# Nanobody variants against an HPF/RaiA family ribosome-associated protein

Target, an HPF/RaiA family protein from Flavobacteriaceae: MNVRIEYIQMPVSESMNTKVRRKLDKLVKKFDSIVKAEVTFKQDNDPAGQGKSCAIEVHAPGARLYVRSYSDNFEKSLNESTRDLKRKLRKRKTAMQRHRGVTP

Starting binder, a 119-residue nanobody (VHH): QLQLVESGGGLVQPGGSLRLSCEASGFTFSEQRMYWYRQAPGKQRELVAFINNTGRTKYADSVKGRFTISRDNAKNTVYLQMNSLRPEDTAIYYCAKADEYGGRLTDYWGKGTPVTVSS

Co-folded model of the target and the binder:
């Protein structure tokens, strides 16, 4: 799987890169149709101190899935985005299986 | 186009409860961070509660344990459940969103809904 990690106006973190790759590797083992993932870390001036975000876009045959989470900690945001992405992938897989074998 | 419409405010006795609602339109609600602010007469607007697009919440210390923010993405609505109300909670309550464009964060506010806590 091709993984791209981008840090917007902030230093690269190799420890975070390792955590990203580990989480995406586990995800690919459950959803083997994923061919590419793009992960973006960004911080803004959120008035609640919840401006540390992690966005994940994944490409699969016939689909692009996007999630983004905000918190006070980048690892928390990565964890939330991964969990949200897993939920969406599971929903897509179930929907495809439910439509299998439908005859008009 | 973009609208935030608050409702549910009113007069309540100390110790009472109110549930505020904010109906949103004109943007993709499920992707947005949402906020409740309040402004008492003669004071600056202050953050009361925050909810992100995935349900993570944060509260001002003055309302922790008494107020609960929640959202319903199917109805494009954010709620503020206010319990154990005190006279110092008297304010106009505003629903807000943060809008990011070109790396800038800007706020959009509703008209507000007044809450009065008085015996």

The site comprised a target loop containing Asp44, Asp46, Pro47 and Ala48, strand residues including Lys42 and Arg68 to Ser71, and a helix face bearing Lys76, Glu80 and Asp84. The binder met it with all three complementarity-determining regions (CDRs) and framework residue Leu47. Numbering is sequential along each chain and follows no antibody scheme.

All structures and binding outcomes were computed, not measured. Each trial made one mutation in the reference, meaning the best design up to that point, and was judged against it.

## CDR1 and CDR3 at the acidic loop

In trial 1, asparagine in place of the binder's Arg33 was predicted to make binding far weaker. This CDR1 arginine had formed salt bridges with target Asp44 and Asp46 while lying against Tyr70. The variant could not be placed reliably on the target, plausibly because a short, neutral amide supplies neither the reach nor the charge of arginine. The starting design remained the reference.

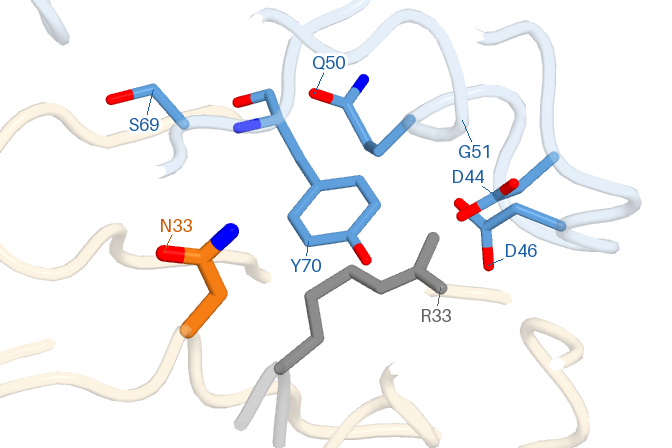
Asparagine (orange) in place of binder Arg33 (gray), with target residues in blue, including Asp44, Asp46 and Tyr70. Here and below, any dashes link polar atoms that lie close in one sampled model; the text counts only contacts that most of the models share.

The binder of trial 2, with valine in place of Leu105, was modelled as gripping the target about as tightly as the reference. This CDR3 position exchanged contact with target Asp44 for contact with Pro47. Elsewhere, binder Asn53 came against target Tyr70, and binder Asn52 lost its hydrogen bond to target Glu80. These changes may have offset one another, and leucine was retained.

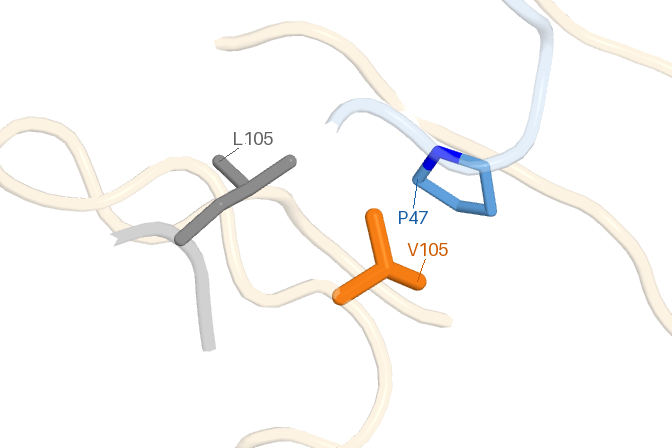
Valine in place of binder Leu105 near target Pro47, with the old binder superposed on the new pose.

## CDR2 and CDR1 along the strand and helix

When leucine in place of the binder's Thr54 was modelled in trial 3, the complex was greatly stabilized. The CDR2 threonine had hydrogen-bonded to target Glu80, whereas leucine rested against Ser69, Glu80 and Asp84, spanning strand and helix. Binder Asn53 also gained contact with target Tyr70. Even acidic residues offer carbon atoms to pack against, and a better fit probably outweighed the lost hydrogen bond. This variant became the reference.

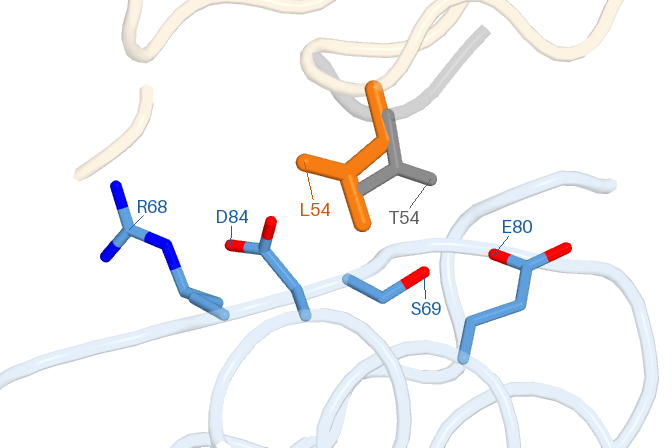
Leucine in place of binder Thr54, with target Arg68, Ser69, Glu80 and Asp84.

With tyrosine in place of the binder's Glu31 in trial 4, predicted binding stayed about level. The CDR1 glutamate had only grazed target Arg68 and Tyr70. Tyrosine lay against target Tyr66 and Arg68, with a backbone hydrogen bond to the latter, while binder Tyr35 lost contact with target Ala48. Closer local contact thus brought no net benefit, and Glu31 was kept.

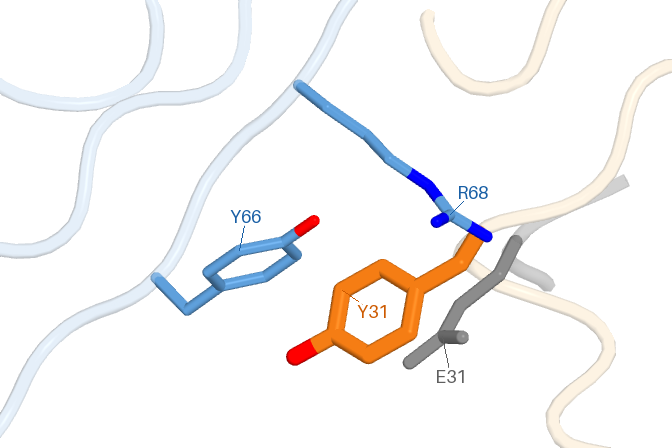
Tyrosine in place of binder Glu31, with target Tyr66 and Arg68.

The trial 5 variant, with proline in place of the binder's Leu54, was computed to lower affinity sharply. Leucine's packing against target Ser69, Glu80 and Asp84 gave way to a model with no dependable binding arrangement. Proline reaches less far, restricts the backbone and lacks an amide hydrogen, so it may have both removed packing and distorted CDR2. Leu54 stayed.

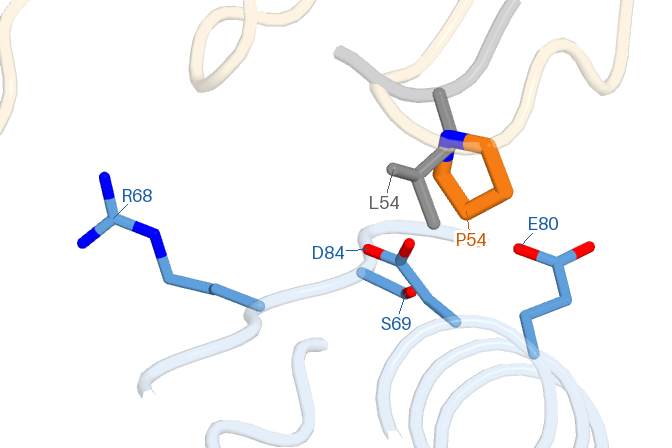
Proline in place of binder Leu54, with target Arg68, Ser69, Glu80 and Asp84.

## The CDR3 rim and the CDR2 face

In trial 6, glutamate in place of the binder's Asp107 appeared to help predicted binding. Both acids made only marginal contact from CDR3 to target Pro47. Binder Arg33 lost a hydrogen bond to the backbone of target Gln50, and binder Tyr35 lost contact with target Ala48. The contacts did not explain the improvement, but Glu107 joined Leu54 in the new reference.

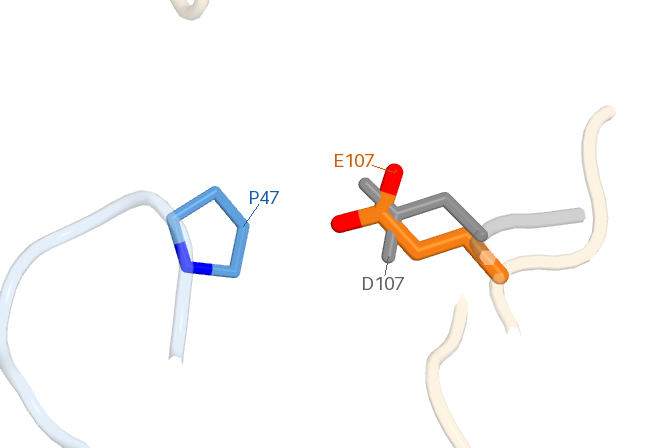
Glutamate in place of binder Asp107, with target Pro47.

Putting asparagine in place of the binder's Phe50 in trial 7 made predicted binding much weaker. The CDR2 ring had lain against target Ala48 and Gln50, and without it the binder's placement became uncertain. A small polar side chain probably could not reproduce the broad nonpolar surface that supported this part of the target loop. The mutation was dropped.

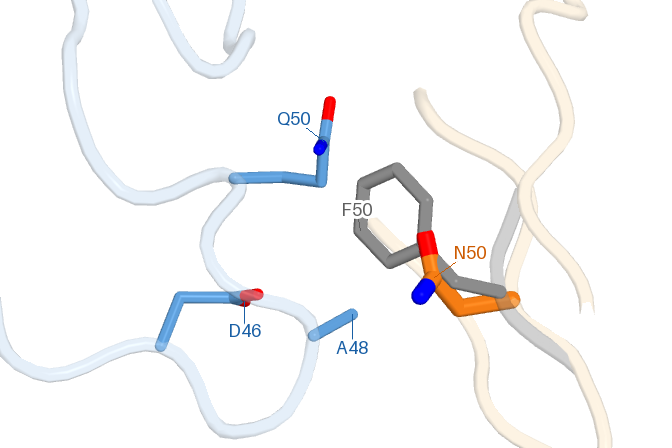
Asparagine in place of binder Phe50, superposed on the earlier design's pose, with target Asp46, Ala48 and Gln50.

The binder of trial 8, with serine in place of Asn52, was predicted to grip the target more tightly. The CDR2 asparagine had hydrogen-bonded to target Glu80 and the backbone of Tyr70. Serine only brushed Tyr70, and binder Arg56 no longer packed against target Lys76. Less crowding or reduced contact between those positive side chains might have helped, although neither cause was established. Ser52 was carried forward with Leu54 and Glu107.

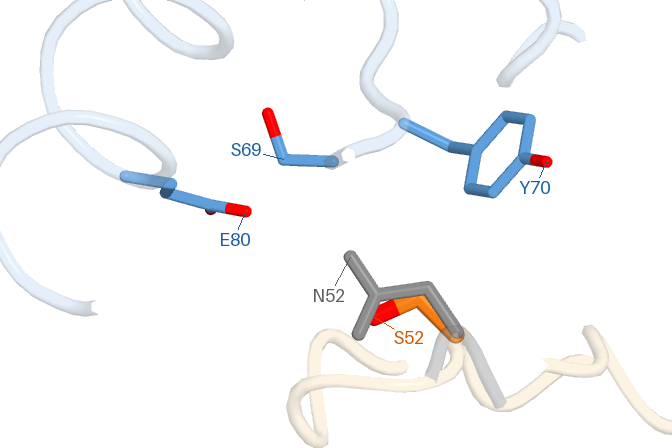
Serine in place of binder Asn52, with target Ser69, Tyr70 and Glu80.

When lysine in place of the binder's Arg104 was modelled in trial 9, the complex was essentially unaffected. Either CDR3 residue made only glancing contact with target Asn45. An exchange that preserved charge at so peripheral a position presumably had little to disturb, and the reference kept Arg104.

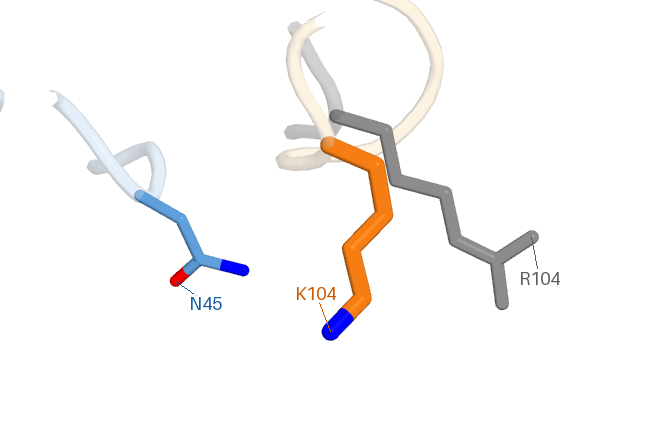
Lysine in place of binder Arg104, with target Asn45.

With tyrosine in place of the binder's Leu54 in trial 10, predicted binding fell steeply. Tyrosine still met target Ser69 and Asp84 and added a hydrogen bond to Asp84, but it lost the packing against Glu80. Its long, rigid ring may have fitted poorly between strand and helix. Leucine was retained, having outranked both threonine and tyrosine despite their hydrogen bonds.

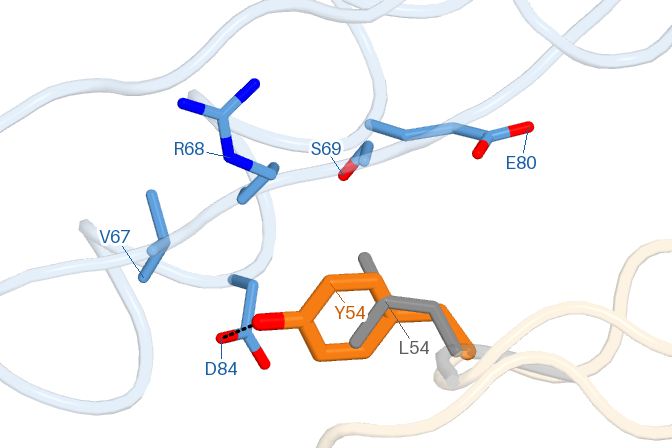
Tyrosine in place of binder Leu54, with target residues including Ser69, Glu80 and Asp84.

## CDR3 beside the target loop

The trial 11 variant, with isoleucine in place of the binder's Leu105, was computed to roughly preserve affinity. In the reference, leucine lay against target Asp44 and Asp46, whereas isoleucine lay against Asp44 and Asn45. Both made a backbone hydrogen bond to target Asn45. Together with the valine result, this suggested tolerance of different branched aliphatic shapes. Leu105 remained.

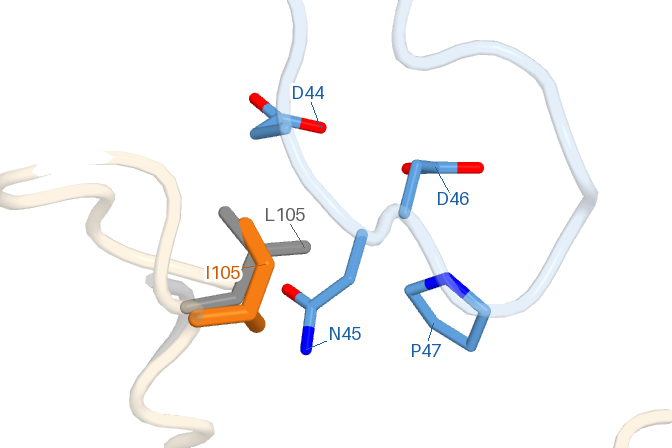
Isoleucine in place of binder Leu105, with target Asp44, Asn45, Asp46 and Pro47.

In trial 12, leucine in place of the binder's Glu107 seemed not to matter for predicted binding. Leucine made fuller contact with target Pro47, but binder Glu100 lost its packing against target Asp44, as did binder Leu105 against target Asp46. A negative charge was apparently unnecessary at position 107, although glutamate stayed in the reference.

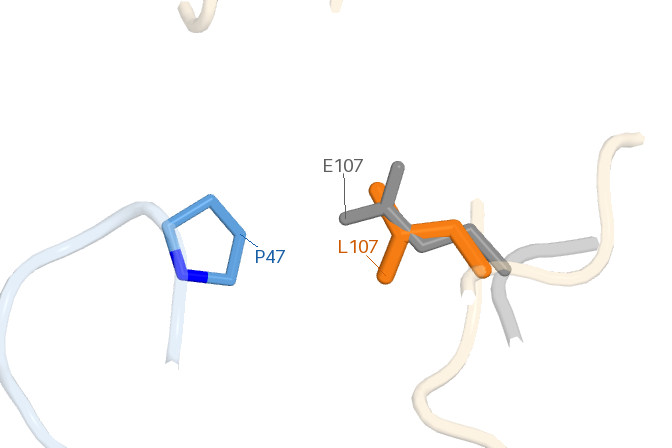
Leucine in place of binder Glu107, with target Pro47.

## The CDRs across the loop and strands

Introducing threonine in place of the binder's Phe50 in trial 13 was predicted to weaken binding greatly. No trustworthy complex emerged once the ring that covered target Ala48 and Gln50 was gone. Threonine differs from asparagine in shape but is also small and polar, which reinforced the inference that this position needed a large nonpolar surface. Phe50 was kept.

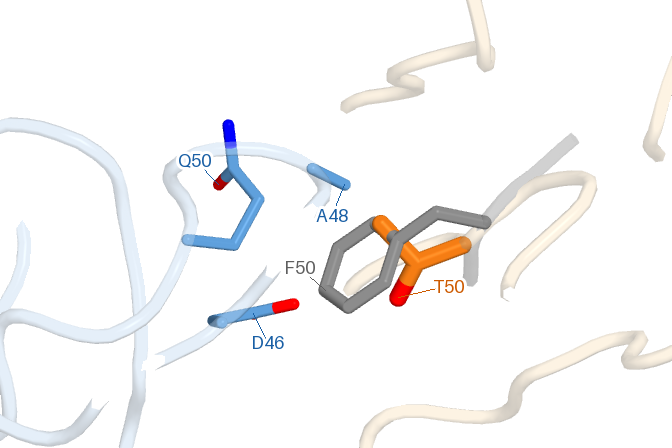
Threonine in place of binder Phe50, with target Asp46, Ala48 and Gln50.

The binder of trial 14, with glutamate in place of Asn53, was modelled as holding the target far less tightly. The CDR2 asparagine had hydrogen-bonded to the backbone of target Arg68 and rested against Tyr70, while the variant's contacts could not be assigned reliably. Glutamate is longer, charged and normally unable to donate a side-chain hydrogen bond, any of which could have spoiled the fit to the strand. The reference was unchanged.

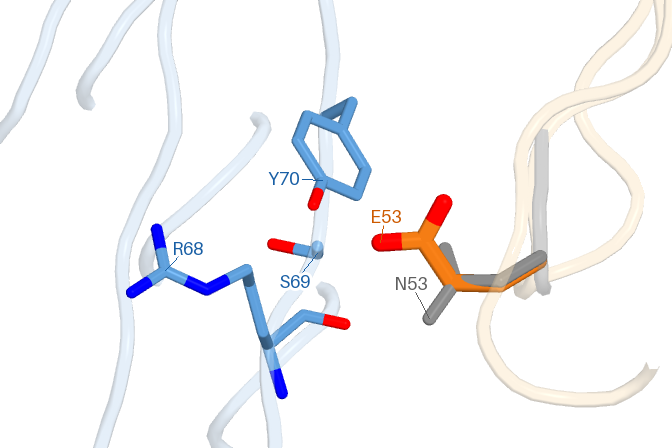
Glutamate in place of binder Asn53, superposed on the earlier design's pose, with target Arg68, Ser69 and Tyr70.

When isoleucine in place of the binder's Gly103 was modelled in trial 15, the complex was about as stable as before. The CDR3 glycine had skimmed target Gln43, Asp44 and Asn45, while isoleucine packed against Gln9 and Lys42. Binder Glu100 gained a salt bridge to target Arg68 and a hydrogen bond to Tyr70, but lost its packing against Asp44 and sat near that residue's negative charge. Binder Leu105 also lost contact with target Asp46. Gains and losses may have cancelled, and Gly103 was retained.

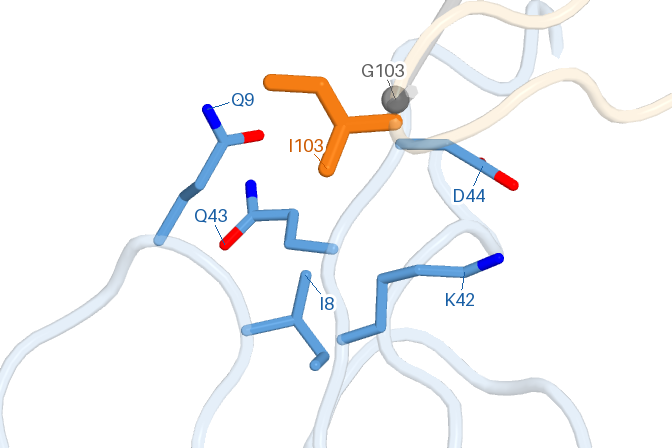
Isoleucine in place of binder Gly103, with target residues including Gln9, Lys42, Gln43 and Asp44.

With tyrosine in place of the binder's Arg33 in trial 16, predicted binding dropped sharply. Arginine had paired with target Asp44 and Asp46 and leaned on Tyr70, whereas the variant found no well-defined position. Since a bulky neutral residue fared poorly, as the small neutral asparagine had, positive charge was probably important here. The mutation was not adopted.

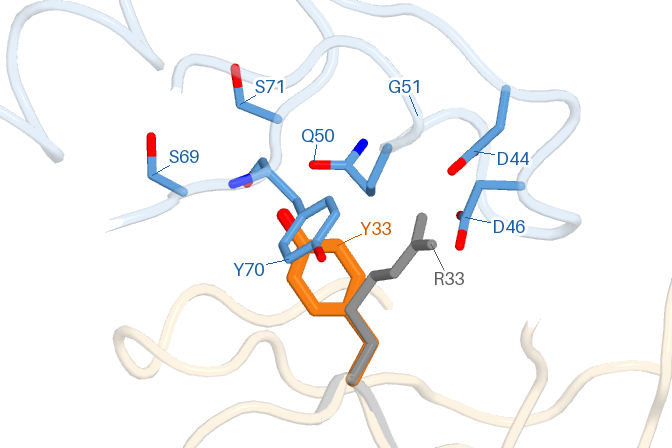
Tyrosine in place of binder Arg33, superposed on the earlier design's pose, with target residues including Asp44, Asp46 and Tyr70.

## The complete interface

The best design was the trial 8 variant, with serine in place of Asn52, leucine in place of Thr54 and glutamate in place of Asp107. It ranked far above the start, and its interface was predicted with confidence.

Final binder: QLQLVESGGGLVQPGGSLRLSCEASGFTFSEQRMYWYRQAPGKQRELVAFISNLGRTKYADSVKGRFTISRDNAKNTVYLQMNSLRPEDTAIYYCAKADEYGGRLTEYWGKGTPVTVSS

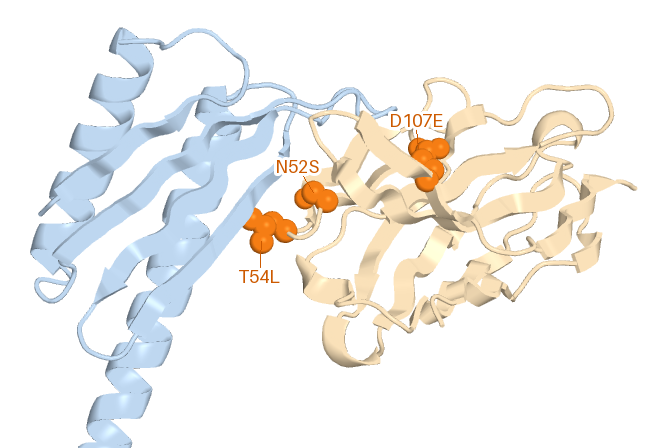
The final complex, with the target in pale blue, the binder in pale orange and the side chains that differ from the start as orange spheres.

The predictions favored a binder built around arginine at 33 for target Asp44 and Asp46, phenylalanine at 50 for Ala48 and Gln50, a short neutral amide at 53 for the Arg68 backbone, and aliphatic leucine at 54 between Ser69 and the helix. They also preferred serine to asparagine at binder position 52, and glutamate to aspartate at 107, where leucine did about as well as glutamate.

Binder Tyr35, Leu47 and Lys58 lined the target loop, while binder Arg56 and Glu100 formed salt bridges with target Glu80 and Lys42, respectively. None of these was varied, so their importance remained untested. Binder positions 31, 103, 104 and 105 tolerated the mutations tried without benefiting.

The models argued against neutral residues at binder position 33, small polar ones at 50, glutamate at 53, and proline or tyrosine at 54. Overall, they favored matched charge at the acidic loop and well-fitted packing over simply adding hydrogen bonds.